A nanobody against an Eggerthellaceae methyltransferase family protein

The nanobody covers a surface of helices, loops and short stretches of strand, where hydrophobic and aromatic side chains lie among charged ones. That surface belongs to a methyltransferase family protein from Eggerthellaceae, of which the sequence here may be a single domain. Every structure and binding outcome below is computed, and none is measured.

Target: MDVMGKPDTVLDLACGSLRFERFLPDAIAYAVDACDPLVEEAGGAGPNVRFQKLDIIRILLDGGDLTEAIEAPMCDAAVCFGFMHHVPGFDRRVAVLKALVDCVRPGGHVCVSFWQFMNNGKLAEKARCTTEAACAEIGLDQDVLEENDYLIGWQNAVGAYRYCHHFTNGEVEQLAQAVSDGACAVEFFNADGRTGDMNRYCVLRRL

Starting binder: EVQLVESGGGLVQAGGSLRLSCVASGIELDVDFGAWYRQPPGNERDWVATIILELIGYADSVKGRFTVSRDNAKNTLYLQMNSLEPEDTATYYCWDLKRKIWGQGTLVTVSS

Structure prediction before any mutation:
């Protein structure tokens, strides 16, 4: 956040329980998420938060225009944390980055996190095992999955899997390069988890 | 309070068809992360079909006869059951993968 300064307005795409808004109590936050109960569970939106319910994944799957769907003014900054691993396909991940860039003013900053769960040996082994089992159980050829795509098991229930994509540092750089006509990457760093490498962060500045 | 509601069950002769529906009360169902299960009389709940984003899978016993689908505008998950057999007799349940909740079920009875 140091690179971004203290923005007056911020877009929080896939905001979850509004944890990011607590770090910027003086900013107007435009918070977007598919689920209202997550916002309500967080004790409700503060007076400076404007929530929009939006199913981001459905828009991407349908080939819709995410920038047009977001009901926010051009903000000073935008963030998207804990979300990109649910977005299937490189082109759709680029579309999310493009929407974030389009929603900030020229010179504004975008900060995005990319989950790197395969950096943990136990999580990696579990993800490989559950993906193999899921593909066998649901009749899915494993070749349909892209590289670094996993199906993570949900409890002991057969058929209850969720899609997660692991991000390499190289893919994060490729994603940043894919939006380089509209924004430049100003910082990359790792953080979070016991070893500090569970997430890769990318900070972009809109040109 | 969020509850899943299945509908469309009933009595049908072997070879017939039924279409089951699943919606949520109180909030919109995420139709990109859903599953169908069934519980035959006196038996445990068995997996039938799953949707995870663009990935769709079926149990071997229903492949080619059952189709899962969704209506994004209505936030409804469907199970189309064709060429029904007496062995398909069960209470059918919808499962919401994100909220980990079951519906109340809808009974399907396939007669000879």
């Amino acid at each position: 956040m140091d690179v971004m300064g203290k923005p007056d307005t911020v877009l929080d795409l896939a905001c979850g329980s509004l944890r990011f808004e607590r770090f910027l109590p003086d900013a107007i936050a435009y918070a977007v998420d598919a689920c209202d109960p997550l916002v309500e569970e967080a004790g409700g939106a503060g007076p400076n938060v404007r929530f929009q319910k939006l199913d981001i994944i459905r828009i991407l799957l349908d080939g819709g225009d995410l920038t047009e769907a977001i009901e926010a003014p051009m903000c000073d900054a935008a963030v998207c944390f804990g979300f990109m691993h649910h977005v299937p396909g490189f082109d759709r991940r680029v579309a999310v980055l493009k929407a974030l860039v389009d929603c900030v003013r020229p010179g504004g900053h975008v900060c995005v996190s990319f989950w790197q769960f395969m950096n943990n040996g136990k999580l990696a082994e579990k993800a490989r095992c559950t993906t193999e089992a899921a593909c066998a159980e649901i009749g899915l050829d494993q070749d349909v999955l892209e590289e670094n795509d996993y199906l993570i098991g949900w409890q002991n229930a057969v058929g209850a899997y969720r899609y997660c994509h692991h991000f390499t540092n190289g893919e994060v750089e490729q994603l940043a390069q894919a939006v380089s006509d509209g924004a430049c990457a100003v910082e990359f760093f790792n953080a979070d988890g016991r070893t500090g490498d569970m997430n890769r962060y990318c900070v972009l500045r809109r040109l | 309070e969020v509850q899943l509601v299945e509908s469309g069950g009933g009595l049908v002769q072997a070879g017939g068809s039924l279409r089951l529906s699943c919606v949520a009360s109180g909030i919109e169902l995420d139709v990109d992360f859903g599953a169908w299960y069934r519980q035959p009389p006196g038996n445990e709940r068995d997996w039938v079909a799953t949707i995870i984003l663009e990935l769709i899978g079926y149990a071997d016993s229903v492949k080619g006869r059952f189709t899962v689908s969704r209506d994004n505008a209505k936030n409804t998950l469907y199970l189309q059951m064709n060429s029904l057999e007496p062995e398909d007799t069960a209470t059918y349940y919808c499962w919401d993968l994100k909220r980990k909740i079951w519906g109340q079920g809808t009974l399907v009875t396939v007669s000879s």

Residues are numbered sequentially along each chain, without an antibody numbering scheme. Mutations are always in the binder. Each mutant is compared with the parent, the best design so far, and replaces it only if predicted to bind better.

Is complex formation predicted to be favoured or disfavoured by E54S+G57Y+Y58W? In CDR2, Glu54 rests against target Leu61 and forms a salt bridge with target Arg92, while Gly57 and Tyr58 graze target Ile138.

Result: Disfavoured, and no reliable binding geometry emerges. Serine cannot supply the charge that pairs with target Arg92, though the added aromatic bulk could also be responsible.

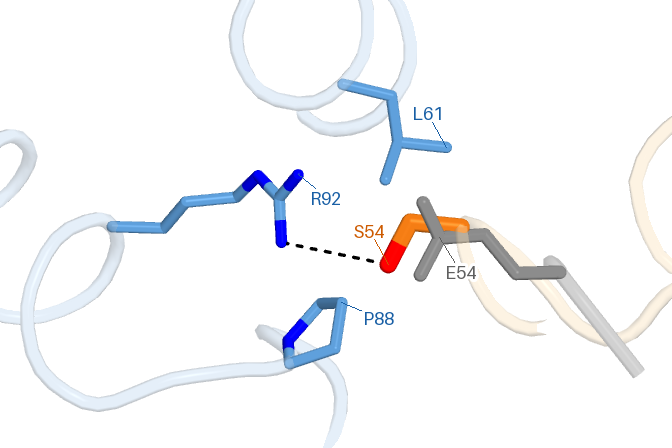
E54S beside target Leu61, Pro88 and Arg92, with the old side chain gray, the new one orange and target residues blue. These views use one predicted model apiece and draw its polar contacts as dashes; some don't hold up in repeat predictions, and the text doesn't count them.

Is A35G+E54P predicted to bind more tightly, and so be worth synthesizing? Ala35 in CDR1 has no lasting contact with the target, and Glu54 pairs with target Arg92.

Result: No, it is predicted to bind worse, and its placement is uncertain. The acid at 54 is again missing, but glycine and proline may also disturb the binder's backbone.

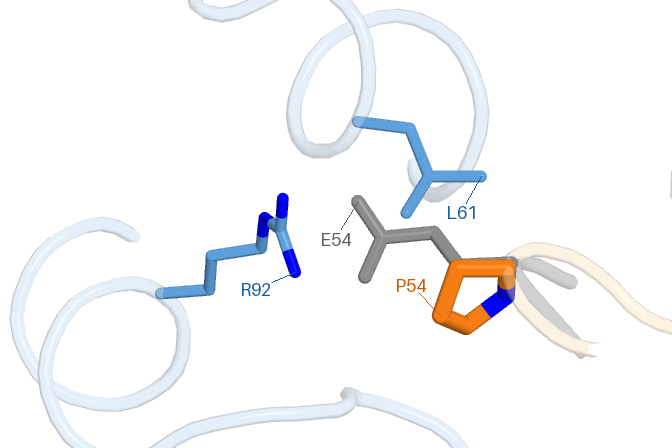
E54P with target Leu61 and Arg92.

Would V31W be expected to bind more weakly than the parent, or more strongly? Val31 in CDR1 only brushes target Arg58.

Result: More weakly, most likely. The model finds no convincing complex, perhaps because tryptophan's broad double ring fits poorly beside this target helix.

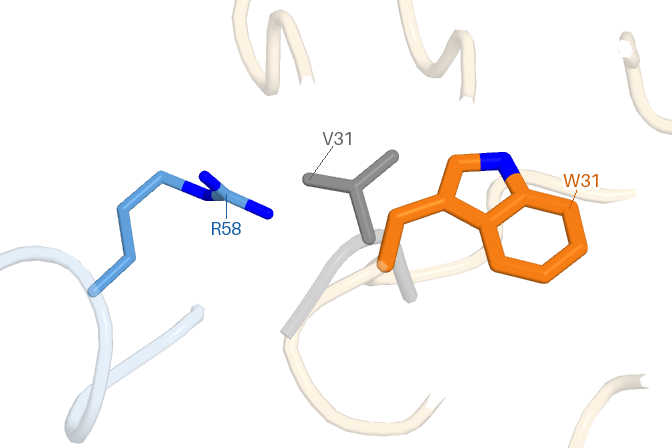
V31W with target Arg58.

True or false: T50H+L97Y changes predicted binding very little. Thr50 in CDR2 sits against target Gly159 and hydrogen-bonds to its backbone, and Leu97 in CDR3 lies on target Ala160.

Result: False; predicted binding deteriorates, with no dependable pose. Both new rings may crowd a target loop that the smaller side chains approach closely.

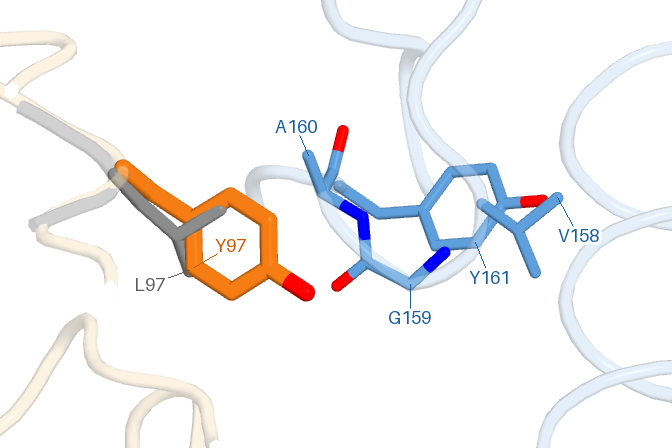
L97Y with target Val158, Gly159, Ala160 and Tyr161.

With L53F, would the binder be expected to hold the target more firmly? Leu53 in CDR2 nestles against target Pro88 and Tyr163.

Result: No, less firmly, and the model cannot place it with confidence. Both side chains are hydrophobic, so shape is the likely issue: branched leucine may fit where a larger, flat ring does not.

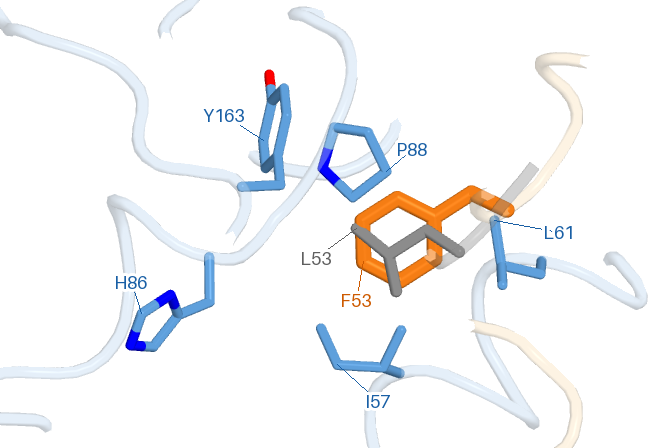
L53F with target Ile57, Leu61, His86, Pro88 and Tyr163.

Can you tell me whether T50N+K98R improves or worsens predicted binding? Thr50 hydrogen-bonds to the backbone of target Gly159, and Lys98 in CDR3 just reaches target Trp154.

Result: It worsens it, leaving the pose unresolved. Asparagine keeps polarity but lacks threonine's branched shape, and arginine keeps the charge but is bulkier, so either could spoil the fit.

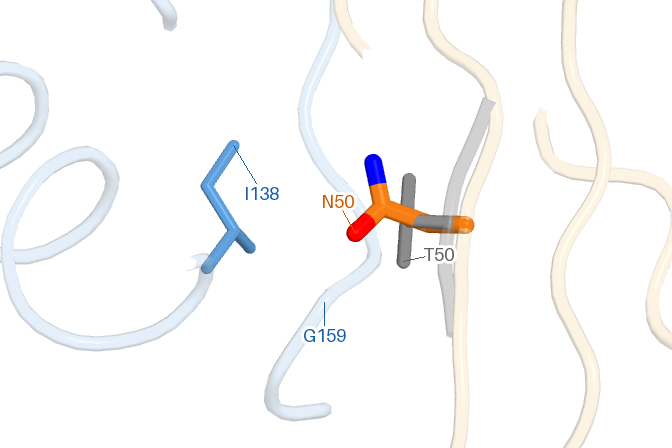
T50N with target Ile138 and Gly159.

Does the prediction have V31Y favouring or disfavouring the complex? The parent's Val31 makes only glancing contact with target Arg58.

Result: Favouring it, and this mutant becomes the parent. Tyr31 settles against target Ile57 and the binder shifts. Its Asp30 and Asp32 leave the like charge of target Asp55 and form salt bridges with target Arg162, while its Phe33 meets target Ala160. Trading repulsion for attraction plausibly explains much of the gain, with tyrosine's narrower ring fitting where tryptophan apparently does not.

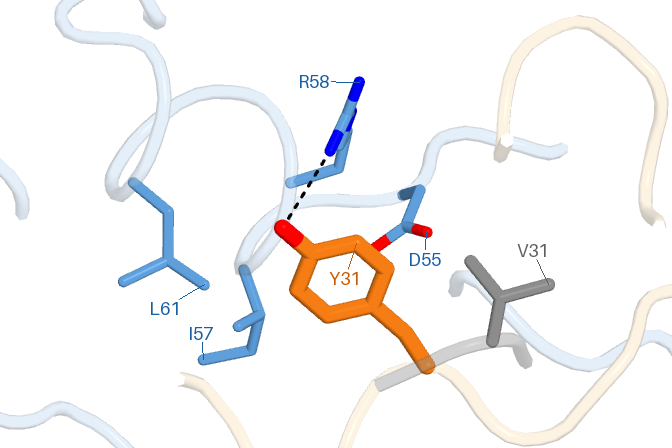
V31Y with target Asp55, Ile57, Arg58 and Leu61.

Is Y31F+I52F+Y58F worth making for a gain in predicted affinity? Tyr31 lies on target Ile57, Ile52 in CDR2 sits among target Leu151, Tyr161 and Tyr163, and Tyr58 skims target Glu137 and Ile138.

Result: No, it is predicted to bind far worse, with no credible pose. A ring at 52 may overfill an already close-packed site, although the two lost hydroxyls cannot be ruled out.

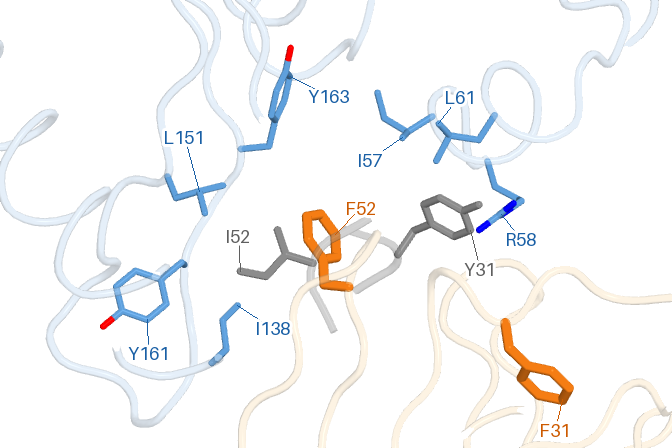
I52F and Y31F with target Ile57, Arg58, Leu61, Leu151, Tyr161 and Tyr163.

Would L97P+K100Q be modelled as a weaker or a stronger binder? In this parent's CDR3, Leu97 contacts target Trp154 and Arg162, and Lys100 also leans on target Trp154.

Result: Stronger, most likely, and both mutations are carried forward. Pro97 lies against target Gly159 and Ala160, and Gln100 grazes target Val158. As the pose shifts, binder Tyr31 gains a hydrogen bond to target Asp55 and binder Thr50 meets target Ile138. Losses include binder Asp30's salt bridge to target Arg162 and binder Tyr37's hydrogen bond to the backbone of target Val158. Compact proline may stiffen CDR3 and suit the target loop, but its share cannot be separated from glutamine's.

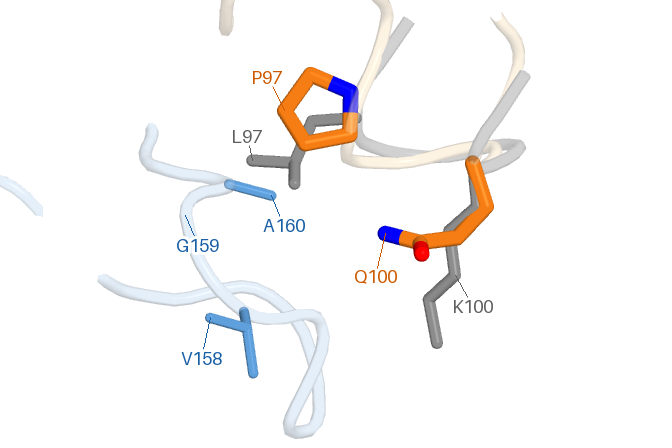
L97P and K100Q with target Val158, Gly159 and Ala160.

True or false: I56T+K98R+R99N leaves predicted binding about the same. Ile56 in CDR2 brushes target Leu140, Lys98 rests on target Trp154, and Arg99 in CDR3 has no regular partner on the target.

Result: False; predicted binding declines. The new side chains make much the same contacts as the old. Elsewhere, binder Leu55 leaves target Leu151, binder Pro97 trades target Gly159 for Trp154, and binder Phe33 gains target Ala160. These exchanges do not clearly explain the decline.

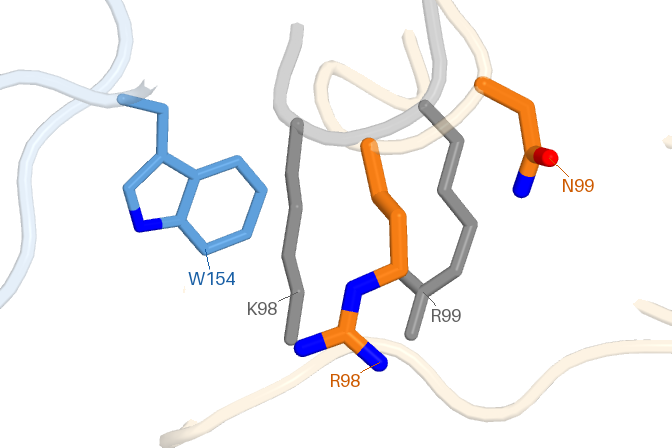
K98R and R99N with target Trp154.

Would Y31F+T50I+K98Y give a firmer modelled hold? Tyr31 contacts target Asp55 and Ile57, and hydrogen-bonds to that aspartate and to the backbone of target Arg58. Thr50 sits on target Ile138, and Lys98 on target Trp154.

Result: No, a much looser one, without a trustworthy pose. Phenylalanine lacks tyrosine's hydrogen-bonding hydroxyl, but the extra bulk at 50 and 98 may matter as much.

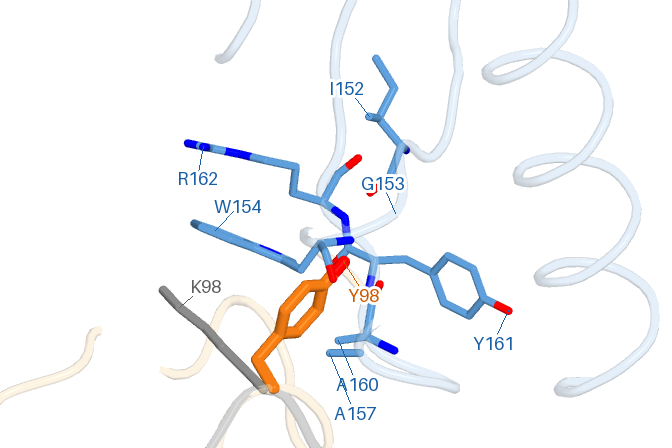
K98Y with target Trp154, Ala157, Ala160, Tyr161 and Arg162.

Does K98R+R99N improve or worsen predicted binding? Lys98 lies along target Trp154, while Arg99 makes no consistent contact.

Result: It worsens it, so the pair is unfavourable even without I56T. Arg98 stays on target Trp154 and Asn99 finds no partner, but the binder moves. Its Trp95 gains target Ala157 and Ala160, while its Tyr31 loses the hydrogen bond to target Asp55 and its Pro97 leaves target Gly159. The cost may lie in that repositioning.

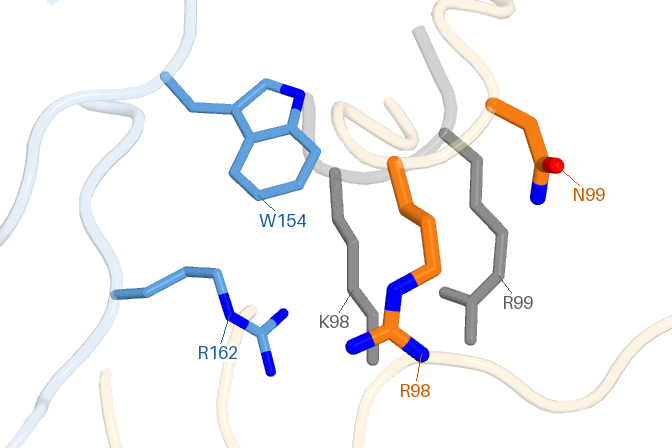
K98R and R99N with target Trp154 and Arg162.

Is the modelled complex favoured or disfavoured by G34T+K98R? Gly34 in CDR1 has no stable contact with the target, and Lys98 rests against target Trp154.

Result: Strongly disfavoured. Thr34 gains no contact, and Arg98 now only grazes target Trp154. In the shifted pose, binder Tyr31 loses target Ile57 and its hydrogen bond to target Asp55. Binder Glu28 swaps its salt bridge from target Lys53 to Arg58, coming near the like-charged target Asp55. Arginine at 98 recurs in mutants that fare worse, which makes it a suspect, though it is never tested alone.

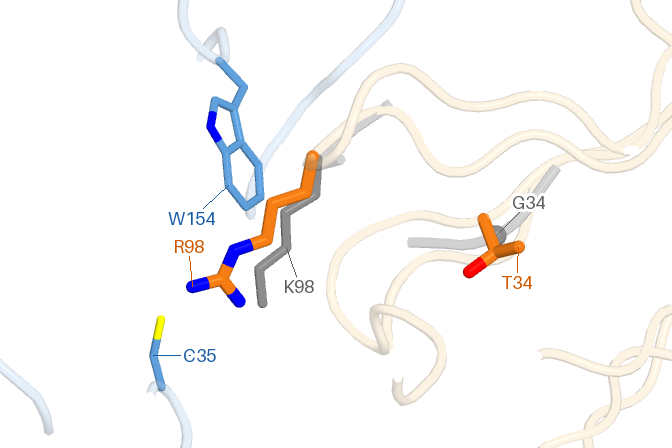
K98R and G34T with target Cys35 and Trp154.

If I want higher predicted affinity, is Y31R+G57V+Q100L worth synthesizing? Tyr31 engages target Asp55, Ile57 and Arg58. Gly57 lightly touches target Ile138, as Gln100 does target Val158.

Result: No, it is predicted to bind much worse, and no pose stands out. Arginine at 31 might be repelled by target Arg58, or valine might strain a CDR2 backbone suited to glycine.

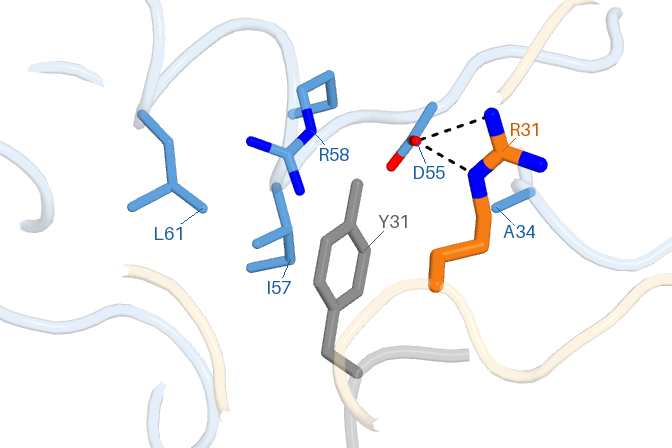
Y31R with target Ala34, Asp55, Ile57, Arg58 and Leu61.

Should Y31V+G34T+I56T bind more weakly or more strongly in the model? Tyr31 lies on target Ile57 and hydrogen-bonds to target Asp55 and the backbone of target Arg58. Gly34 has no steady partner, and Ile56 skims target Leu140.

Result: More strongly, most likely, making this the new parent. The restored Val31 now fits against target Ile57, Arg58 and Leu61, more snugly than at the start. Thr34 makes no steady contact, and Thr56 still skims target Leu140. Binder Ile52 and Leu55 lose target Tyr161 and Leu145, respectively. Binder Glu28 again switches from target Lys53 to Arg58, near target Asp55, so that switch alone seems not to decide the outcome. Thr34 may reshape CDR1 so that valine fits, but no mutation can be credited individually.

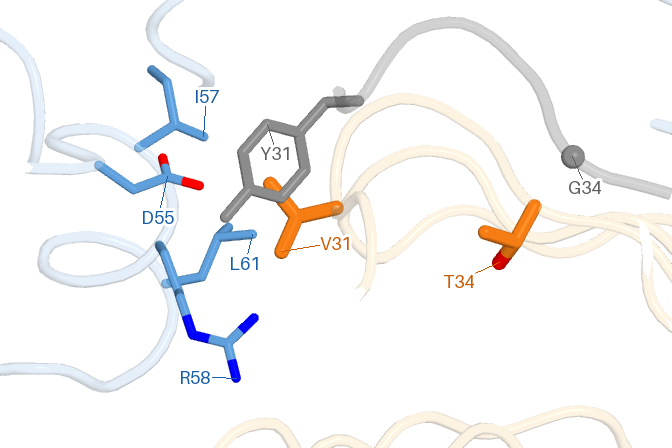
Y31V and G34T with target Asp55, Ile57, Arg58 and Leu61.

True or false: F33Y+L55R+T56E makes little difference to predicted binding. Phe33 in CDR1 sits among target Trp154, Ala160 and Tyr161. Leu55 in CDR2 covers target Leu140 and Val144, and Thr56 brushes target Leu140.

Result: False; predicted binding weakens. Tyr33 keeps its neighbours and adds a hydrogen bond to the backbone of target Gly159. Arg55 hydrogen-bonds to the backbone of target Val144 but gives up target Leu140, and Glu56 grazes target Gly139 and Leu140. Binder Glu28 loses its salt bridge to target Arg58, and binder Thr50 leaves target Ile138. The new hydrogen bonds may not repay these losses and the placing of charges on a hydrophobic patch.

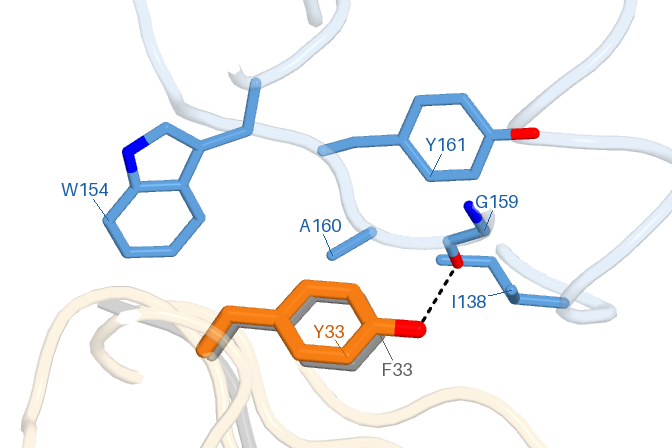
F33Y with target Ile138, Trp154, Gly159, Ala160 and Tyr161.

The best design overall carries G34T+I56T+L97P+K100Q, with position 31 back at valine. It is predicted to bind far better than the starting design, and its interface is modelled with confidence.

Final binder: EVQLVESGGGLVQAGGSLRLSCVASGIELDVDFTAWYRQPPGNERDWVATIILELTGYADSVKGRFTVSRDNAKNTLYLQMNSLEPEDTATYYCWDPKRQIWGQGTLVTVSS

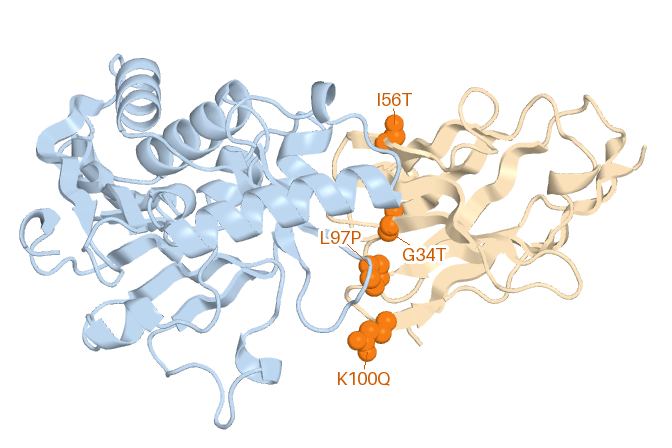
The whole final complex, with the target pale blue, the binder pale orange and side chains that differ from the start as orange spheres.

What does this target want from a binder? The predictions favour aliphatic side chains in CDR2: Ile52 on target Leu151, Leu53 against target Leu61, Pro88 and Tyr163, and Leu55 on target Leu140 and Val144. They also favour acids facing the target's arginines, with binder Glu54, Asp32 and Glu28 pairing with target Arg92, Arg162 and Arg58, respectively.

Position 31 does well as valine or tyrosine against target Ile57, depending on the rest of the binder. Binder Phe33 and Lys98 rest on target Trp154, while binder Trp95 and compact Pro97 meet target Ala160, and binder Gln100 hydrogen-bonds to the backbone of target Asn156. The framework helps too, with binder Trp47 on target Glu137 and Ile138, and binder Asn72 and Asn75 hydrogen-bonding to target Arg58.

The clearest things to avoid, each tested alone in the starting design, are tryptophan at 31 and phenylalanine at 53. On the weaker evidence of combined mutations, the predictions also discourage removing Glu54, replacing Thr50 or Lys98, adding bulk at 52 or 57, and putting charges at 55 and 56.